# Designing a nanobody against a Methanobrevibacter protein adenylyltransferase

The target is a protein adenylyltransferase from Methanobrevibacter, possibly a single domain of it: MIQVSPDEMEIIINIIQKHAKNCKVLIFGSRLKGNNKKFSDLDLAFICNEGLGLKRRINLDIKFEESDLPYKVDVVDYNEASKEFKKIIDEKNKKIWDNSG

The starting nanobody, numbered sequentially rather than by an antibody scheme: EVQLVESGGGLVQPGGSLRLSCAASGFTIDDYVLSWVRQAPGKGLEWVSYIIFHGGNTNYADSVKGRFTISRDNSKNTLYLQMNSLRAEDTASYYCARWSILVDAYDVWGQGTLVTVSS

Folding the sequences together gives this model.
Amino acid sequence: MIQVSPDEMEIIINIIQKHAKNCKVLIFGSRLKGNNKKFSDLDLAFICNEGLGLKRRINLDIKFEESDLPYKVDVVDYNEASKEFKKIIDEKNKKIWDNSG
Amino acid sequence: EVQLVESGGGLVQPGGSLRLSCAASGFTIDDYVLSWVRQAPGKGLEWVSYIIFHGGNTNYADSVKGRFTISRDNSKNTLYLQMNSLRAEDTASYYCARWSILVDAYDVWGQGTLVTVSS
């Protein structure tokens, strides 16, 4: 069973705090269900006051790709997600960052 | 001269497929973030998908996830958008665009190719 290590979490949080101000960030998807493979995607949902926006979405993807993380990070803008996808995120998630206030 | 030229648009029935191409000249596409952006008749611009440099991560608007696939062929300096399971709401002019990380905006646009999804 593969999970996010402390070193990996430090990388993730450093990127988030620099590039996703006023956001709450949730892990969802396979890494919470206990069925992830070693290199499966890490799914992150960004809940931001006026939406994450395309600019920050692109910059986050760039920074995650340039990082030493051993897997792809899938960046989701919760505000633009469909009702069906929001249900998936809402059903099971873990908050890893909250600087929305 | 830096240029993007789209092709592959046309008329297709709902549920059909099309593949759009975007030929780039004057720069190497693998060095840039490239996007597909669409504009439905009478509407504003809606980003569809992007692929980051060096064959990296892809991302999609929720409305097209699972149906559209962005890719690039570095040997042909060409960006692609494979569109499957097309719906009437996908009717739009489709543009490819190059993202500039210096200004956080698109700095090169193609002229667009029209996709019409109608029964």
């Amino acid at each position: 069973m593969i999970q996010v290590s402390p070193d990996e979490m430090e990388i993730i949080i450093n990127i988030i705090q620099k590039h996703a101000k006023n956001c709450k960030v949730l892990i969802f998807g396979s890494r919470l269900k206990g069925n992830n493979k070693k290199f499966s995607d890490l799914d992150l949902a960004f809940i931001c006051n006026e939406g994450l926006g395309l600019k920050r979405r692109i910059n986050l993807d760039i920074k995650f790709e340039e990082s030493d993380l051993p897997y792809k990070v899938d960046v989701v803008d919760y505000n633009e997600a469909s009702k069906e996808f929001k249900k998936i995120i809402d059903e099971k998630n873990k908050k890893i960052w909250d600087n929305s206030g | 001269e830096v240029q993007l030229v789209e092709s592959g648009g046309g008329l297709v029935q709902p549920g059909g497929s099309l593949r759009l191409s975007c030929a780039a000249s004057g720069f190497t596409i693998d060095d840039y973030v490239l996007s597909w952006v669409r504009q439905a008749p009478g509407k504003g611009l809606e980003w569809v998908s992007y692929i980051i440099f060096h064959g990296g991560n892809t991302n999609y608007a929720d409305s097209v996830k699972g149906r559209f696939t962005i890719s690039r062929d570095n040997s042909k300096n060409t960006l692609y958008l494979q569109m499957n399971s097309l719906r009437a709401e996908d009717t739009a002019s489709y543009y490819c665009a190059r993202w500039s990380i210096l200004v956080d905006a698109y700095d090169v646009w193609g002229q667009g190719t029209l996709v019409t999804v109608s029964s």

Every structure and every change in binding described here is computed, not measured.

## CDR2 and CDR3 along the target helix

What does I52R+W99F do? The binder's I52 rests on the target's D61, I62 and E65, and its W99 on K55 and I58. Computed binding goes down sharply, and no reliable pose emerges. Arginine might seem to suit that acidic neighborhood, but the added charge or the smaller ring at 99 may disrupt the packing.

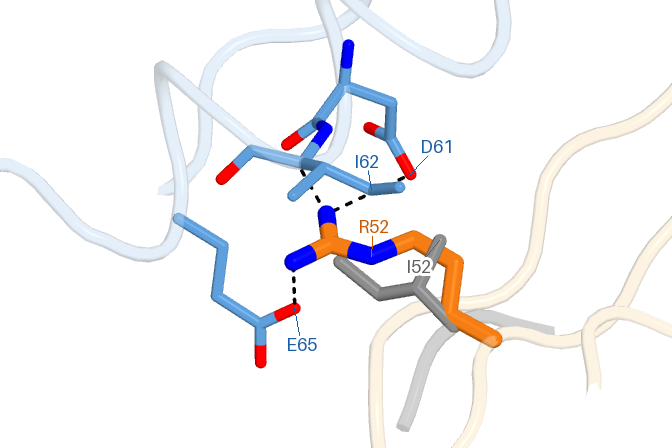
I52R beside target D61, I62 and E65, with the old side chain gray, the new one orange and the target's residues blue. Throughout, dashed lines are the polar contacts of just the one model drawn; a bond that most other predictions lack is treated as absent in the text.

How about I52N+D104Y? This changes the same isoleucine, along with an aspartate lying against target K55. The candidate is expected to be a much weaker binder and cannot be placed with confidence. Both polar replacements at 52 suggest a need for hydrophobic packing, though neither comes alone.

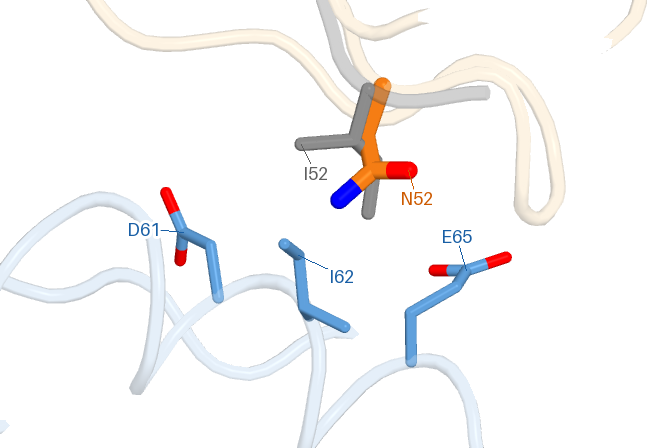
I52N laid onto the earlier design's pose, near target D61, I62 and E65.

What happens with G56N+N59W? The binder's G56 grazes target E65, while its N59 hydrogen-bonds to R57, D61 and the backbone of V75. The pair is predicted to destabilize the complex. The new asparagine finds no steady partner, and the tryptophan only leans on R57. Some contacts form elsewhere, but binder W47, Y50 and Y60 each lose an interaction with target R57, so the large ring may be crowding that corner.

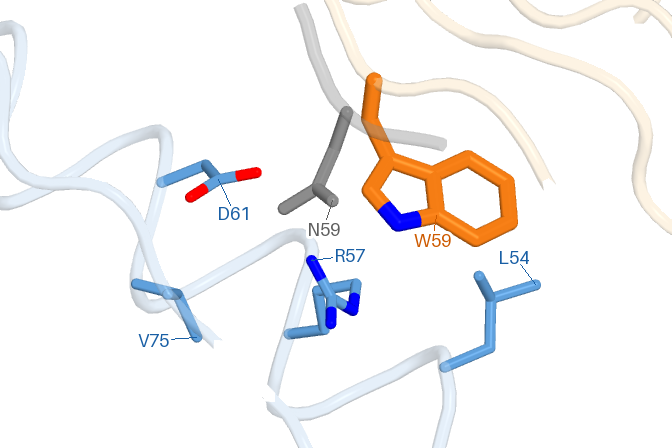
N59W among target L54, R57, D61 and V75.

Where does Y50D+F53Y+N57I+D104G lead? The binder's Y50 lies across target L54, R57, I58 and D61, hydrogen-bonding to D61 and the R57 backbone. Its F53 touches I62, its N57 skims D61, E65, K72 and V73, and its D104 meets K55. Computed binding falls steeply, with no trustworthy pose. One likely problem is that aspartate at 50 removes a broad ring and brings negative charge close to target D61.

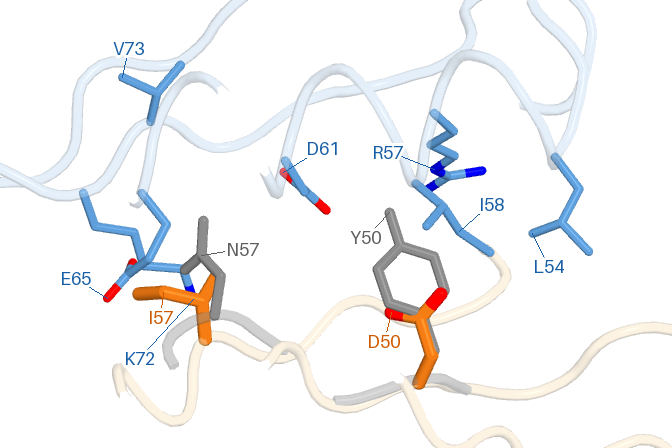
Y50D and N57I laid onto the earlier design's pose, with target L54, R57, I58, D61, E65, K72 and V73.

And V33P+Y50V+N59K+D104W? Binder V33 touches target I58, while Y50, N59 and D104 hold the contacts already described. A far weaker binder is expected, and its position is unresolved. Valine can supply neither the tyrosine's reach nor its hydrogen bonds, although any of these edits could contribute.

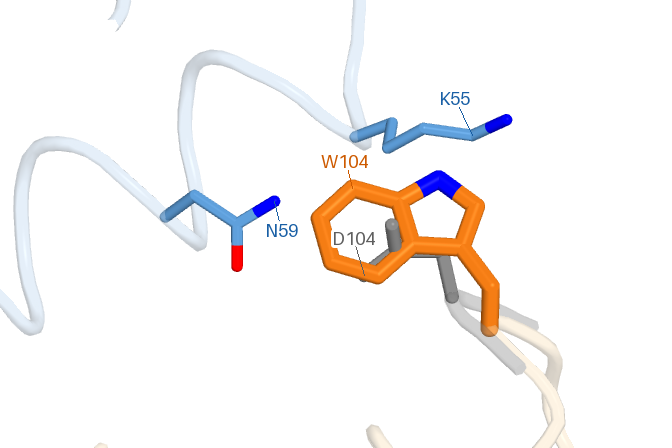
D104W laid onto the earlier design's pose, near target K55 and N59.

## Around target L54, K55 and D61

What comes of I52L+N59A+A105D+Y106F? The binder's I52 sits on target D61, I62 and E65, and its N59 bonds to R57, D61 and V75. In CDR3, A105 has no steady contact and Y106 rests on target L54. Computed binding goes up, and this candidate becomes the working design, with all four edits carried forward.

The binder's D105 now packs against target K55 and forms a salt bridge with it, as D104 gives up its packing there. L52 keeps D61 and E65, and F106 keeps L54. Binder I101 picks up I62, while V33 leaves I58. The new charge pair is a plausible source of the gain, though it is not tested alone. A59 makes only glancing contact, so the old asparagine's hydrogen bonds appear dispensable in this combination.

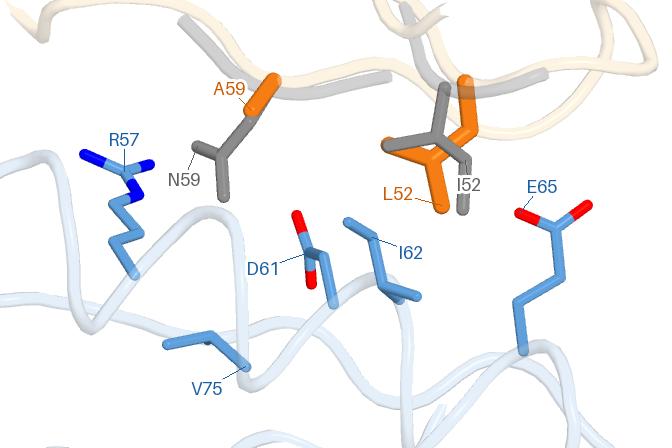
I52L and N59A with target R57, D61, I62, E65 and V75.

How does Y50H+L52M+F53L+H54S compare? In the working design, binder Y50 spans target L54, R57, I58 and D61, L52 meets D61 and E65, F53 meets I62, and H54 brushes E65. This set is predicted to destabilize the complex. Histidine keeps I58 and a hydrogen bond to D61 but loses L54 and R57. Methionine adds I62, while the new residues at 53 and 54 have no lasting contact. The smaller ring at 50 probably covers too little of the helix.

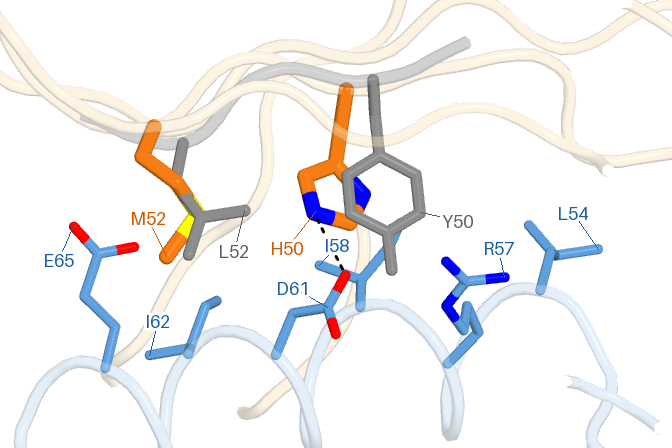
Y50H and L52M against target L54, R57, I58, D61, I62 and E65.

What about L52M+F53V+W99R+D104E? Besides changing L52 and F53 again, this replaces binder W99, on target K55 and I58, and D104, which now hydrogen-bonds to target N59. Computed binding drops a long way. Methionine again adds I62 and glutamate keeps the bond to N59, but valine loses the target and arginine retains only I58. Binder Y50 also loses its bond to the R57 backbone. Giving up two aromatic rings, and placing a positive charge near K55, may explain the decline.

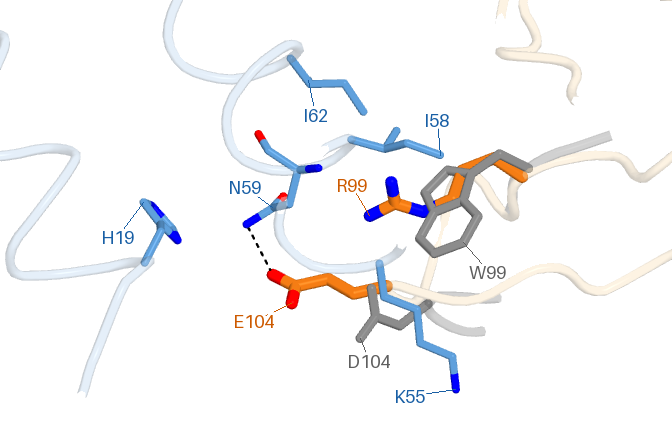
W99R and D104E with target K55, I58, N59 and I62.

What is the effect of Y50F+F53L? This removes the hydroxyl from binder Y50, which bonds to target D61 and the R57 backbone, and the ring from F53, which touches I62. The complex is predicted to be strongly destabilized. F50 packs against the same residues as tyrosine but makes neither hydrogen bond, and L53 merely grazes E65. New contacts between binder N57 and E65 do not compensate. The hydroxyl looks important, though the change at 53 may share responsibility.

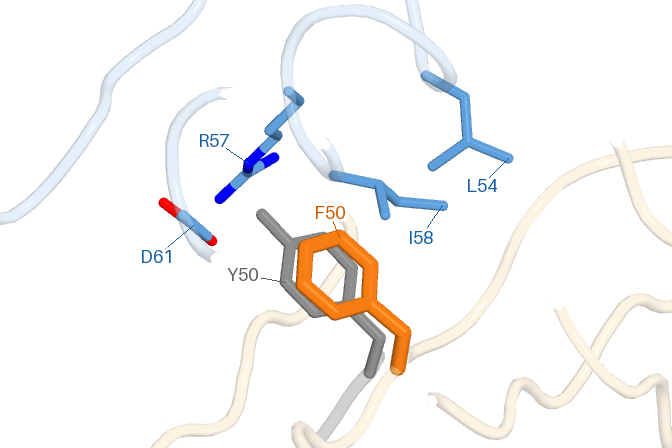
Y50F over target L54, R57, I58 and D61.

## CDR3 and the target's hydrophobic patch

How does N57R+W99Y+D104W+F106Q fare? Binder N57 lightly touches target D61, E65 and K72, W99 covers K55 and I58, D104 bonds to target N59, and F106 sits on L54. The candidate is expected to bind far more weakly.

Yet new contacts abound. The arginine forms a salt bridge with target D61 and a hydrogen bond to the V73 backbone. Y99 leaves K55 but reaches I62 and bonds to N59, while W104 packs on N59, I62 and K63. Q106, however, scarcely meets L54, and binder I101 loses I62. The lost hydrophobic packing may outweigh the additions.

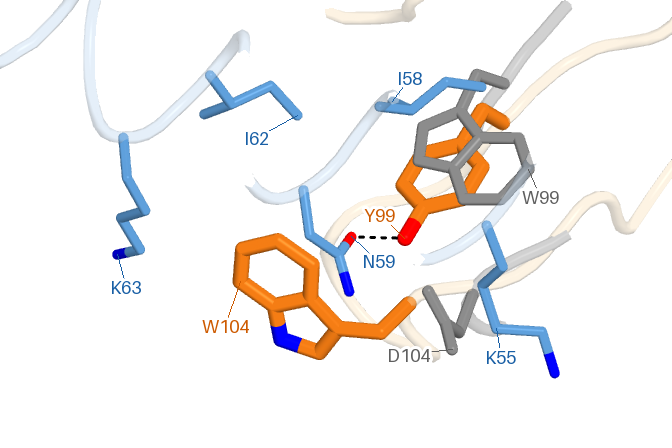
W99Y and D104W near target K55, I58, N59, I62 and K63.

What do the larger side chains of I101Y+F106W do? Binder I101 rests on target I62, and F106 on L54. Computed binding goes down markedly. Both contacts survive, and W106 even adds I58, so the contacts do not explain this result.

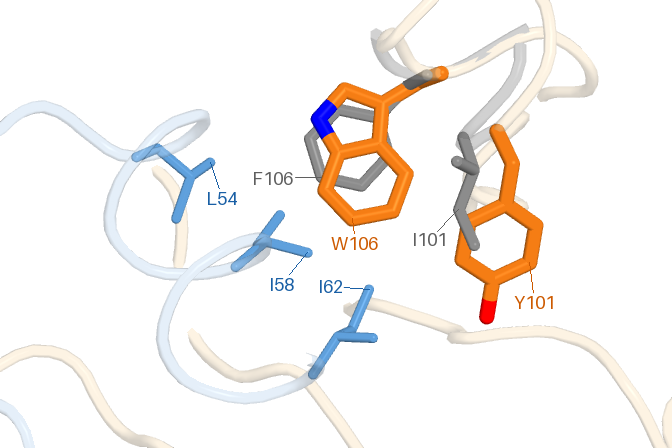
I101Y and F106W beside target L54, I58 and I62.

## CDR2 beside target D61 and K72

What follows from Y50P+N57G? These replace the binder's tyrosine over target L54, R57, I58 and D61, and its asparagine at the edge of D61, E65 and K72. The expected result is a much weaker binder, with no dependable pose. Proline removes the ring and hydroxyl, and may also distort the strand that carries them.

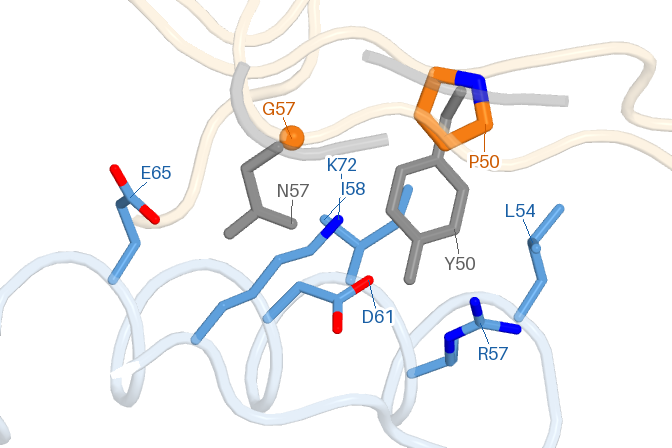
Y50P and N57G with target L54, R57, I58, D61, E65 and K72.

How does the complex respond to L52M+H54K+A59Y+D105Y? Binder L52 packs on target D61 and E65, H54 brushes E65, A59 skims R57 and D61, and D105 pairs with K55. It is predicted to be greatly destabilized. M52 adds I62 and Y59 reaches D61 and K72, but K54 makes only faint contact and Y105 has no steady partner. Binder Y50 also stops packing on R57, and F53 on I62. Losing the salt bridge is a likely cost, and bulk at 59 may again disturb its neighbors.

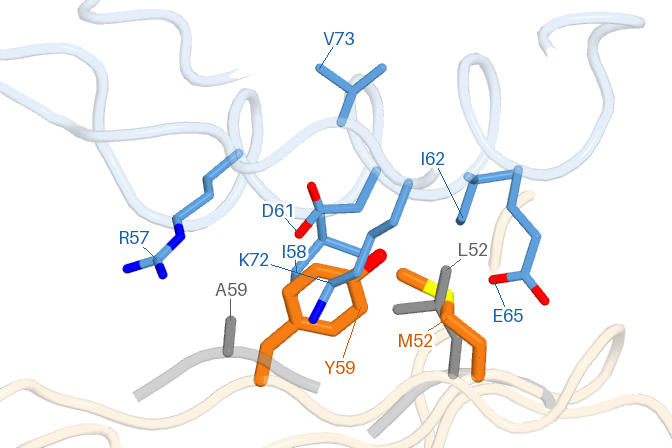
L52M and A59Y among target R57, D61, I62, E65 and K72.

What does L52W+F53I+N57F+A59L bring? Binder L52 and F53 together cover target D61, I62 and E65, while N57 and A59 touch the target only lightly. Computed binding plunges, and no convincing pose is found. Three larger hydrophobic side chains may be more than this highly charged surface can accommodate.

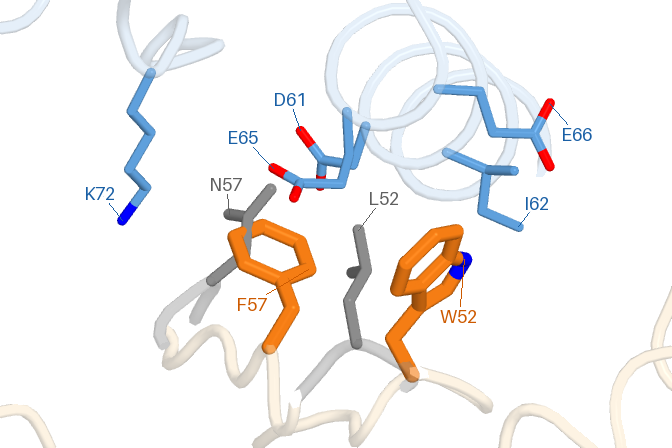
L52W and N57F near target D61, I62, E65, E66 and K72.

What of Y50W+N57D+I101L+D104L? In the binder, Y50 bonds to target D61 and the R57 backbone, N57 skirts D61 and E65, I101 touches I62, and D104 bonds to target N59. The candidate is expected to be a far weaker binder, and its placement is uncertain. Tryptophan lacks the hydroxyl, aspartate at 57 could repel the nearby acids, and leucine's side chain cannot hydrogen-bond at 104.

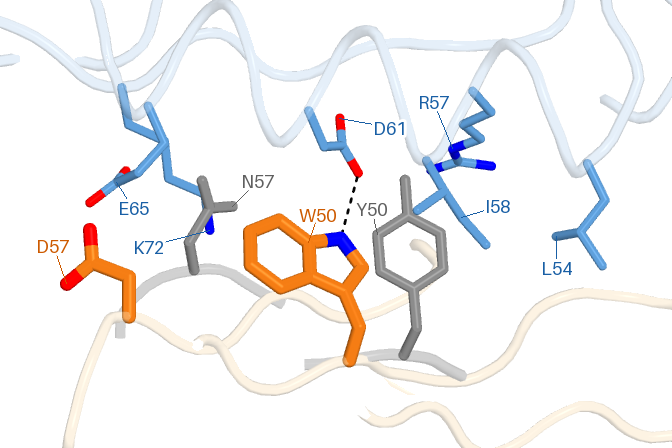
Y50W and N57D with target L54, R57, I58, D61, E65 and K72.

Where does N57T+D104N leave things? Binder N57 makes glancing contact with target D61, E65 and K72, and D104 hydrogen-bonds to target N59. The pair is predicted to stabilize the complex, and both edits join the working design. T57 packs against D61. N104 keeps the bond to N59 and gains a backbone hydrogen bond with K55. Threonine may fit more snugly, and a neutral residue at 104 may sit more easily beside the binder's D105, but the two effects cannot be separated.

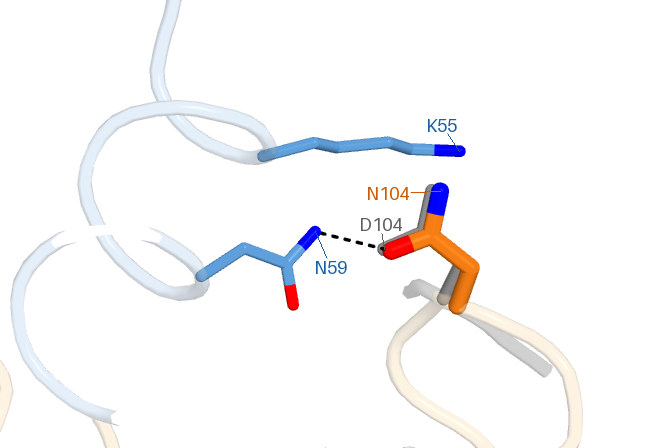
D104N next to target K55 and N59.

## What this target wants

The best design overall is I52L+N57T+N59A+D104N+A105D+Y106F. It is expected to be a much stronger binder than the starting nanobody, and its modelled interface is moderately confident.

Its sequence is: EVQLVESGGGLVQPGGSLRLSCAASGFTIDDYVLSWVRQAPGKGLEWVSYILFHGGTTAYADSVKGRFTISRDNSKNTLYLQMNSLRAEDTASYYCARWSILVNDFDVWGQGTLVTVSS

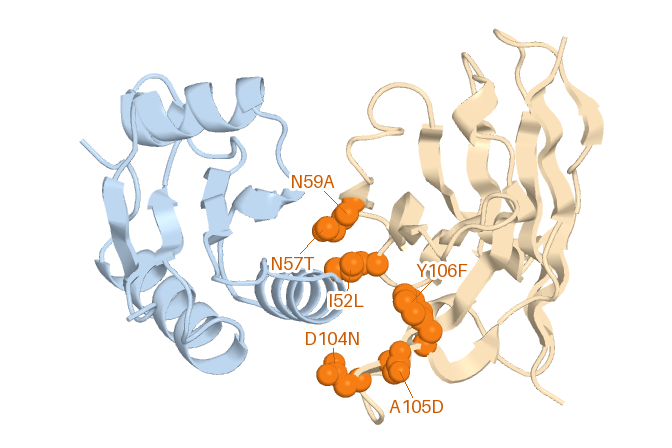
The final complex, with the target pale blue, the binder pale orange and side chains that differ from the start as orange spheres.

The predictions favor a binder that covers the helical patch of target L54, I58 and I62 while pairing with the polar residues around it. Tyrosine at binder position 50 does both, packing across the helix and bonding to D61 and the R57 backbone. Around it, the favored residues are aromatic W47 and F106 on L54, W99 on K55 and I58, and hydrophobic L52, F53 and I101 around I62.

At the edges, they favor an acid at binder 105 for target K55, an amide at 104 for target N59, a compact threonine at 57 against D61, and a small residue at 59.

They argue against replacing the binder's Y50, F53 or W99, putting polar or very large residues at 52, and adding bulk at 59, 101 or 106. Extra contacts alone are a poor guide, since several candidates gain them while computed binding falls. Because every candidate combines edits, these preferences are inferences rather than isolated effects.